Client: The target is eukaryotic 40S ribosomal protein S15a: MVKVNILAECLKDLVNAEKMGKKQVLLRPVSKVVLKFLRIMQKNGYIGEFEVIDDHRSKKVVVELIGRINKCGVISPRYDVPLADFEKWTNNILPSRQFGNVVLTTTYGILTHEECRKRHTGGKILGFFY

The starting binder is an antibody Fv: VH: QVQLQESGPGLVAPSQSLSITCTVSGFSLTNYSVNWVRQPPGKGLEWLGMIWSDGSTNYNSALKSRLSISKDNSKSQVFLKMNSLHTDDTARYYCARLVIGVFDYWGQGTTLTVSS VL: DIVLTQSPASLSASVGETVTITCRASGNVFFLLAWYQQKQGKSPQLLVYYVSHLADGVPSRFSGSGSGTQYSLKINSLQPEDFGSYYCQHGLTIPLTFGGGTKLEIK

Computed backbone of the complex, before any changes:
Amino acid sequence: MVKVNILAECLKDLVNAEKMGKKQVLLRPVSKVVLKFLRIMQKNGYIGEFEVIDDHRSKKVVVELIGRINKCGVISPRYDVPLADFEKWTNNILPSRQFGNVVLTTTYGILTHEECRKRHTGGKILGFFY
Amino acid sequence: QVQLQESGPGLVAPSQSLSITCTVSGFSLTNYSVNWVRQPPGKGLEWLGMIWSDGSTNYNSALKSRLSISKDNSKSQVFLKMNSLHTDDTARYYCARLVIGVFDYWGQGTTLTVSS
Amino acid sequence: DIVLTQSPASLSASVGETVTITCRASGNVFFLLAWYQQKQGKSPQLLVYYVSHLADGVPSRFSGSGSGTQYSLKINSLQPEDFGSYYCQHGLTIPLTFGGGTKLEIK
Repeated sequence: MVKVNILAECLKDLVNAEKMGKKQVLLRPVSKVVLKFLRIMQKNGYIGEFEVIDDHRSKKVVVELIGRINKCGVISPRYDVPLADFEKWTNNILPSRQFGNVVLTTTYGILTHEECRKRHTGGKILGFFY
Repeated sequence: QVQLQESGPGLVAPSQSLSITCTVSGFSLTNYSVNWVRQPPGKGLEWLGMIWSDGSTNYNSALKSRLSISKDNSKSQVFLKMNSLHTDDTARYYCARLVIGVFDYWGQGTTLTVSS
Repeated sequence: DIVLTQSPASLSASVGETVTITCRASGNVFFLLAWYQQKQGKSPQLLVYYVSHLADGVPSRFSGSGSGTQYSLKINSLQPEDFGSYYCQHGLTIPLTFGGGTKLEIK
């Protein structure tokens, strides 16, 4: 059975709306993972405010776009990112050495690669934005 | 030094089962995933499946019904089992380490011939 | 499933020539594209990862480029040890798939 990746579809809609120059975008359906990913993007200054709208079946989110997203996406396999050579592997994904974010799932929750470095933890890759 | 080495039976009759072992050194199976890839004589590479650091697995859907991948972390071994062999399963079988979409280290491979 | 189509399937070239091998993906693979070299009778070896990063020990005459669905491997000034087969591979989704390969032979 083919599963729909909710996060991947939401990030695709987010990037497409940004490319079209829209000031906001409606994402639906959303999951807890989507909300956590959006919070991280917001904390890093890539999106503005977002508001959760709960209806009878699924949650929606309206996201304020500020024109700072170049690319974002999900990497479907949750690749292990080992602590050994962590900086090498995470930095080689990004377009430049100190810009952009790799997002990981860890025992501490969903973190950026910088947060993982500070906590000395590895994890499983979820996606990226820059 | 990261190393992977495959060992298997070499020759197997059709309809029987294959068991191949990948023995690894220089890294822990609790931190890395190991994948199986095969190559029929004179042909290209085909991904078969993987076992993740946490023990979960993914398989090539065309072969999923016949494949099983497992591991023993304490012995540094990964196992490939394949049932109901056909002559088309004749190939060289590799195990390889995977880091974020990249196979950075490969074993030397072991040849399987399925012949009656 | 993302399908990788390599071209050419085979290629004859002389030492000192420059060659380019292409890999077309049926969908965007972002940065998750790698190239492997396989010499006759040997296992594949990582050559280029994340489109353009050379693996350790790979000479600078190799270079990778591309984005979206179109990727290339270029070999400047071919050396005798460069003859063999080359495969592209993506890591964006399961299944991980390889291109059909390009056999590079001495002319």

Where do they meet?

Consultant: Every structure and binding effect here is a model's prediction, not an experimental finding. Numbering is sequential along each chain; H: and L: mark the binder's heavy and light chains, and unprefixed residues are the target's.

The site spans the strand at K71 to I75, the loop from S76 to A84, helical K88, W89, N92 and I93, and strand residues K124, I125 and F128. The heavy chain mainly covers the loop and reaches W89 and I125. The light chain covers I75, F128 and the helix, and also touches the loop. Each variant is compared with the parent sequence, meaning the best design so far.

Client: What's the binding verdict on H:D54→W?

Consultant: Unfavorable: predicted binding is much weaker. H:D54, in CDR-H2, only grazes K124, and with tryptophan no reliable binding arrangement emerges. Losing a negative charge near that lysine may matter, as may the added bulk.

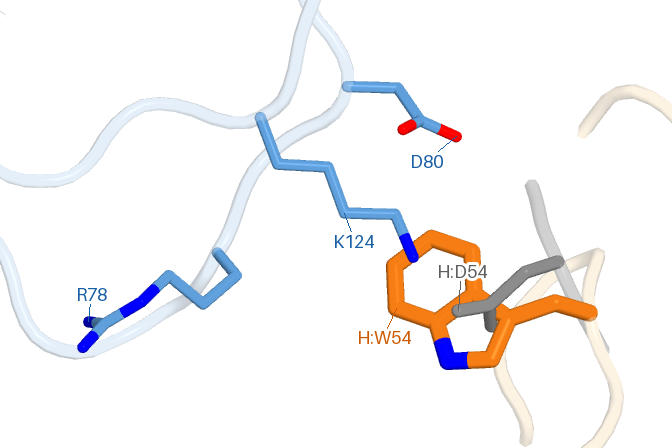
H:D54→W beside target R78, D80 and K124, with the old side chain gray, the new one orange and target residues blue. Each close-up shows one of several predicted models, with close polar atoms joined by dashes; the text counts only contacts that most of the models share.

Client: Would H:Y32→I disrupt binding?

Consultant: Yes, severely, by the prediction. H:Y32 in CDR-H1 rests against P82, whereas the isoleucine variant has no dependable placement on the target. Aromatic rings stack well on proline, and a shorter, branched side chain probably cannot supply that flat surface.

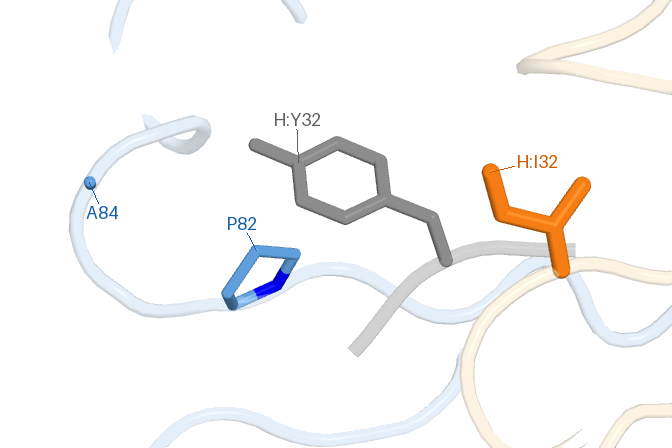
H:Y32→I with target P82 and A84.

Client: True or false: H:G101→D would cost some binding.

Consultant: True, and the predicted loss is large. H:G101 in CDR-H3 makes only glancing contact with Y79, and the model cannot confidently place the aspartate variant. Glycine may be needed for its small size or the backbone shapes it allows.

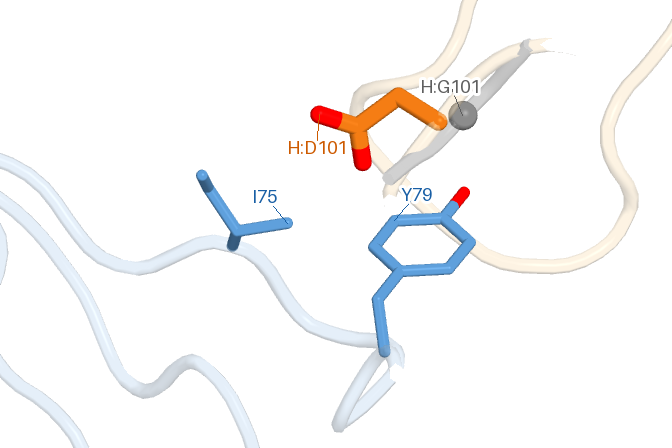
H:G101→D, laid onto the parent sequence's pose, with target I75 and Y79.

Client: Does H:D104→I bind more tightly or more loosely than the parent sequence?

Consultant: Far more loosely, in the model, with no trustworthy complex. H:D104 hardly reaches W89, so the contacts don't explain this. An aspartate at the base of CDR-H3 often supports that loop's shape, which could be its role here.

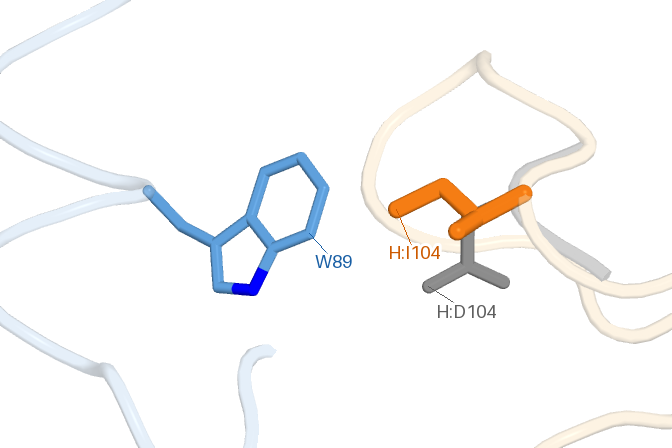
H:D104→I, laid onto the parent sequence's pose, with target W89.

Client: What's the verdict on H:Y32→L + L:G91→F?

Consultant: Unfavorable: computed binding falls sharply, and the binding arrangement becomes uncertain. The pair removes the ring on P82 and adds bulk in CDR-L3, where the L:G91 backbone hydrogen-bonds to Y79. Phenylalanine might crowd that close approach, but either replacement could be responsible.

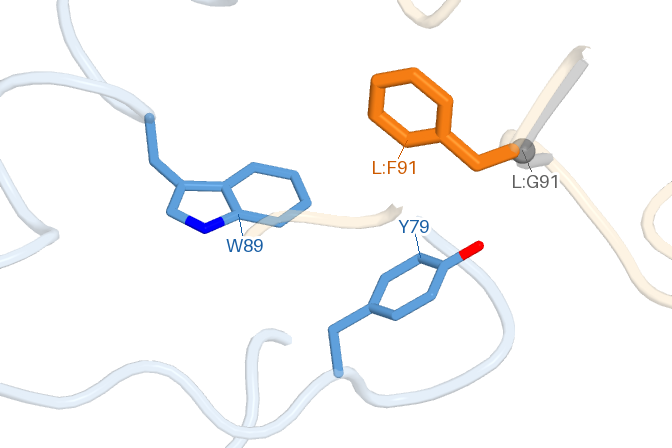
The L:G91→F replacement with target Y79 and W89.

Client: Would H:S53→R disrupt binding?

Consultant: Yes, a major loss is predicted. H:S53 in CDR-H2 hydrogen-bonds to D80 through both backbone and side chain. Arginine might seem a natural partner for aspartate, yet it yields no convincing complex. It is probably too long for such a close pairing.

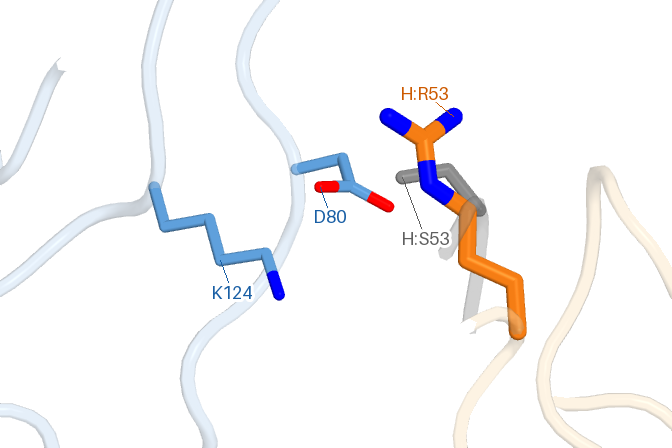
H:S53→R with target D80 and K124.

Client: True or false: H:S53→Y would cost binding.

Consultant: True; modelled binding again drops steeply, with no reliable placement. Tyrosine keeps a hydroxyl but carries it much farther from the backbone. Together with arginine, this suggests that D80 needs a small partner here.

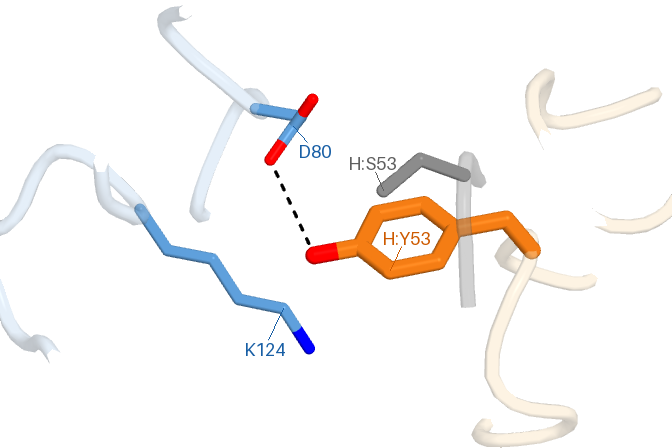
H:S53→Y with target D80 and K124.

Client: Does H:N31→Y + H:W52→D bind more tightly or more loosely?

Consultant: More tightly, the model predicts, so this becomes the parent sequence. H:W52 in CDR-H2 lies against P77, R78 and Y79. Aspartate trades that packing for a salt bridge to K124, though it sits near the like-charged D80. H:Y31 in CDR-H1 only brushes D80 and P82, as asparagine does, and H:V99 gains contact with P82. The salt bridge may help, but neither replacement can be credited separately.

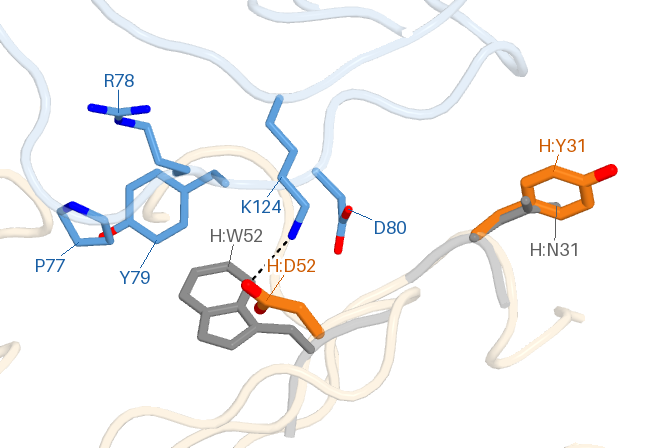
H:N31→Y + H:W52→D with target P77, R78, Y79, D80 and K124.

Client: What's the verdict on H:D52→Y?

Consultant: Favorable: predicted binding is stronger, and tyrosine is carried forward. The salt bridge to K124 goes, but so does the like charge beside D80. The ring settles against R78, and H:S33 gains a hydrogen bond to D80. Relieving repulsion while adding these contacts plausibly outweighs the lost charge pair.

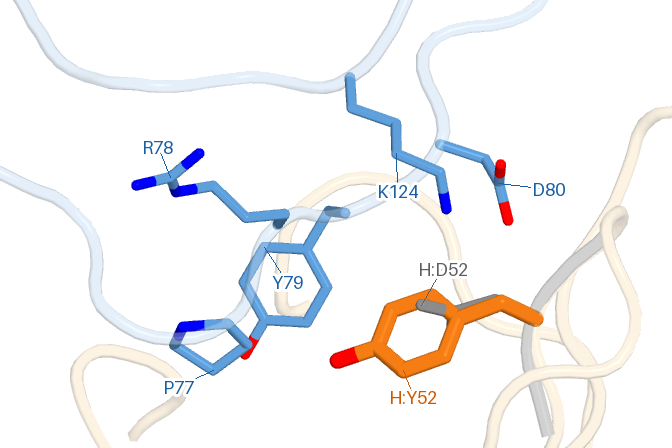
H:D52→Y with target P77, R78, Y79, D80 and K124.

Client: Would L:I94→V disrupt binding?

Consultant: No, binding looks undisturbed in the prediction. Both side chains pack against P77 from CDR-L3, so isoleucine's extra carbon seems dispensable. With no clear gain, the parent sequence keeps L:I94.

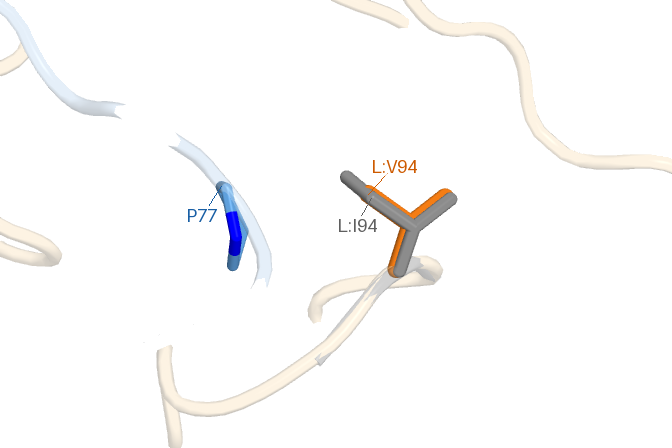
L:I94→V with target P77.

Client: True or false: H:Y52→E would cost binding.

Consultant: True, a great deal of predicted binding is lost, so H:Y52 stays. Glutamate gives up the packing on R78 and merely skims P77. The binder shifts: H:M50 meets P77, and H:I100 and L:F31 gain contact with W89, but H:Y32 leaves P82, and D80 loses its hydrogen bonds from H:S33 and the H:S53 backbone. Charge alone is an incomplete explanation, since aspartate here belongs to an earlier improvement. The longer glutamate makes no equivalent salt bridge to K124, which may be the difference.

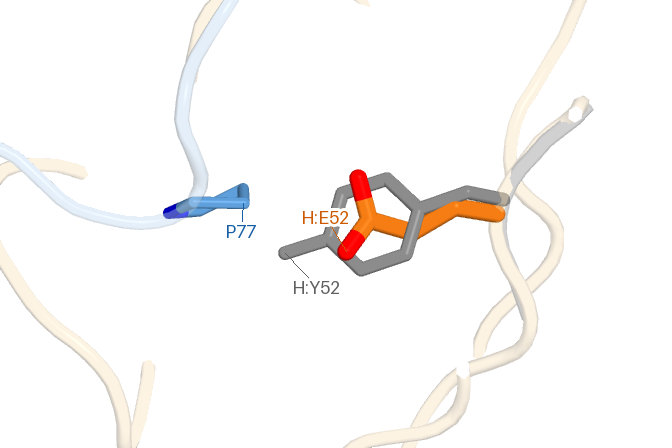
H:Y52→E with target P77, the parent binder laid onto the variant's pose.

Client: Does L:Y49→L bind more tightly or more loosely?

Consultant: Neither; it is expected to bind about as well, and the parent sequence stands. L:Y49, a framework residue, packs against W89 and N92 and hydrogen-bonds to N92. Leucine scarcely reaches either, and H:I100 also loses contact with I125. Neighboring L:Y50 covers W89 and N92 too, which may explain the tolerance.

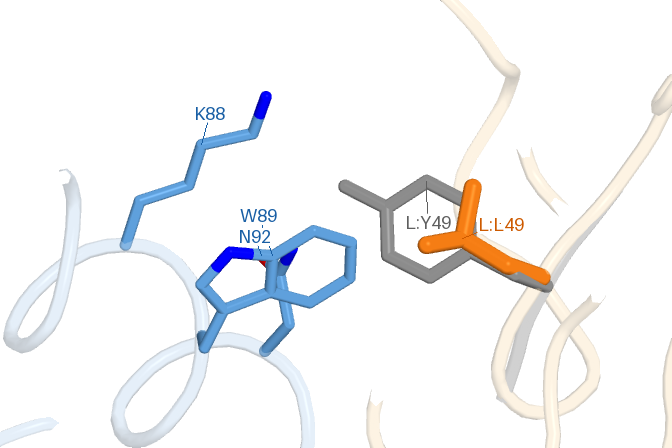
L:Y49→L with target K88, W89 and N92.

Client: What's the verdict on L:D56→L?

Consultant: Indifferent: no real change is predicted, and it isn't adopted. L:D56 in CDR-L2 has a marginal contact with K88, and leucine has no lasting contact with the target. Those opposite charges apparently contribute little at this edge.

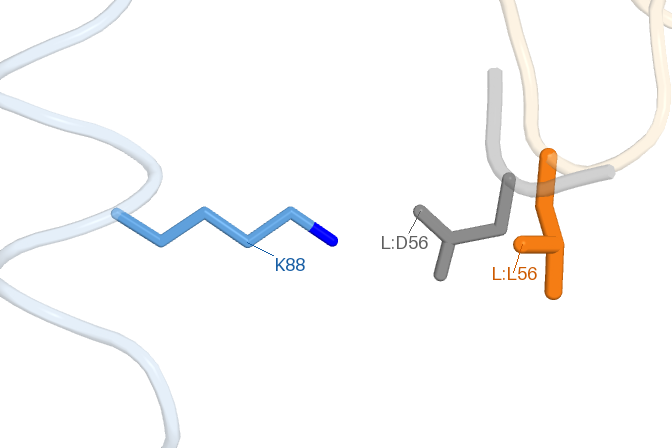
L:D56→L with target K88.

Client: Would H:S33→Q disrupt binding?

Consultant: No, it enhances predicted binding and joins the parent sequence. H:S33 in CDR-H1 hydrogen-bonds to D80. Glutamine bonds to the D80 backbone and also lies against Y79. H:M50 gains packing on P77 and Y79, and L:F30 on G73, while H:I100 comes off Y79. The longer polar side chain seems to fill space along the target loop while still providing a hydrogen bond.

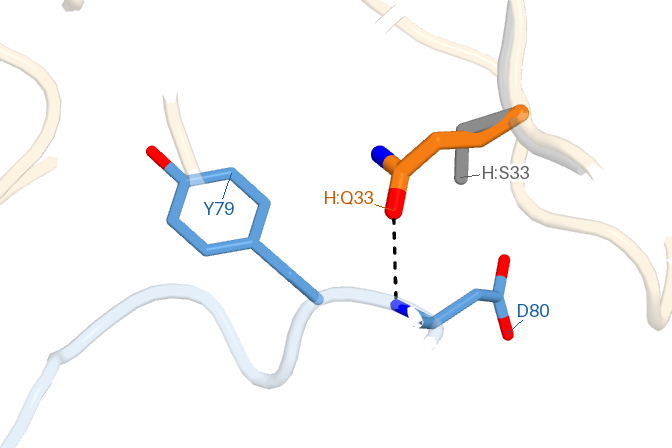
H:S33→Q with target Y79 and D80.

Client: True or false: H:G101→P would cost binding.

Consultant: True, the computed loss is large, and glycine stays. Where glycine only grazes Y79, proline presses on both Y79 and W89. H:I100 gains contact with K88 and W89, and H:Y52 with D80. However, H:Q33 loses Y79, H:M50 loses P77 and H:V99 loses W89, so the new contacts come at the expense of existing ones. As with aspartate, the likely trouble is too little room or backbone freedom.

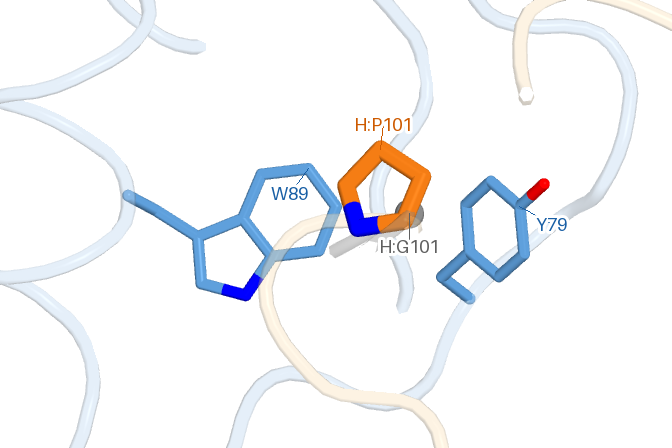
H:G101→P with target Y79 and W89.

Client: Does H:V99→I bind more tightly or more loosely?

Consultant: Neither, according to the model, so H:V99 is retained. Both residues pack against W89 from CDR-H3, and the variant adds contact between H:Q33 and D80 without clear benefit. Valine appears to supply enough nonpolar surface already.

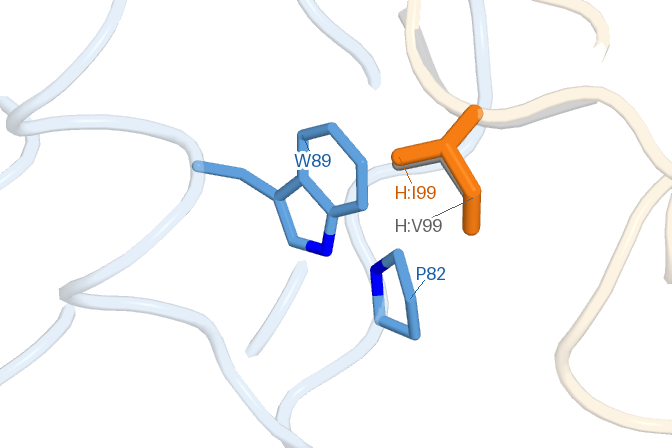
H:V99→I with target P82 and W89.

Client: What's the verdict on H:Y31→K?

Consultant: Indifferent: predicted binding is about the same, and the parent sequence keeps tyrosine. Either residue only brushes D80 and P82, and lysine forms no salt bridge with D80. This position seems too peripheral for the ring or the charge to matter much.

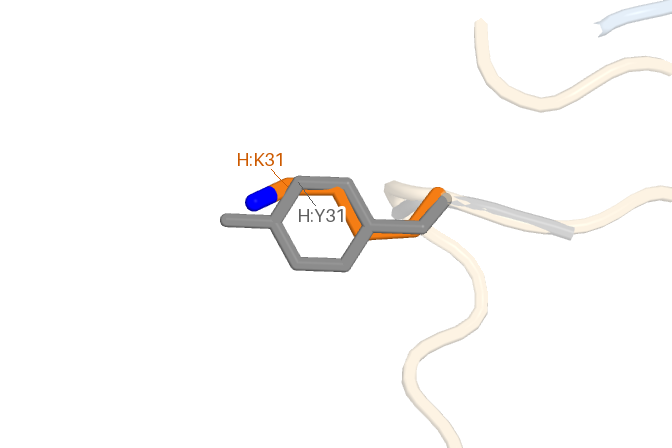
H:Y31→K, with no target residue close enough to be drawn.

Client: Which design comes out best overall?

Consultant: The one carrying H:N31→Y + H:S33→Q + H:W52→Y. It has a confidently modelled interface and is predicted to bind far better than the starting design.

Its sequence is: VH: QVQLQESGPGLVAPSQSLSITCTVSGFSLTYYQVNWVRQPPGKGLEWLGMIYSDGSTNYNSALKSRLSISKDNSKSQVFLKMNSLHTDDTARYYCARLVIGVFDYWGQGTTLTVSS VL: DIVLTQSPASLSASVGETVTITCRASGNVFFLLAWYQQKQGKSPQLLVYYVSHLADGVPSRFSGSGSGTQYSLKINSLQPEDFGSYYCQHGLTIPLTFGGGTKLEIK

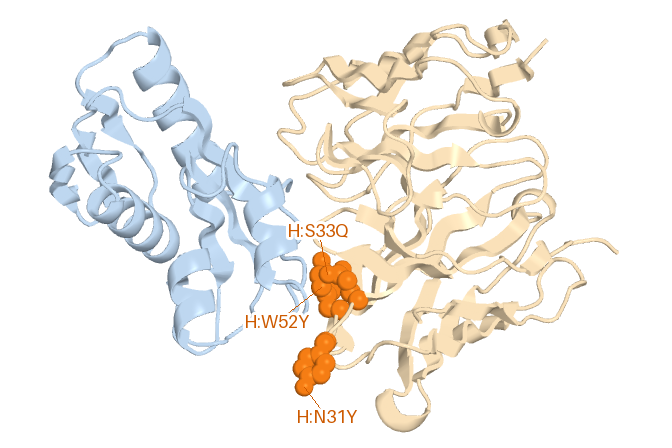
The final complex, with the target pale blue, the binder pale orange and side chains that differ from the start as orange spheres.

Client: What does this target want from a binder?

Consultant: The predictions favor a close fit along the loop from P77 to P82. That means an aromatic ring at H:32 against P82, a small hydrogen-bonding residue at H:53 for D80, and glutamine at H:33 to reach Y79 and the D80 backbone. Tyrosine is favored at H:52, although its packing on R78 does not persist in the final complex. Aspartate is favored at H:54, where it ends up in a salt bridge with K124.

Around that loop, the modelled interface is largely nonpolar. H:M50 and H:L98 meet Y79, H:V99 and L:Y50 meet W89, H:I100 covers V81, I93 and I125, and L:F30 and L:F31 share F128. The backbones of L:G91 and L:L92 hydrogen-bond to Y79 and S76. Most of these positions go unvaried, so their preferences remain open, while H:31, H:99, L:49, L:56 and L:94 tolerate the replacements tried on them alone without predicted gain.

The predictions argue against bulk at H:53 or H:54, glutamate at H:52, and giving up the ring at H:32. They also favor keeping H:G101 and H:D104, which hardly touch the target but may let CDR-H3 hold the shape that fits it.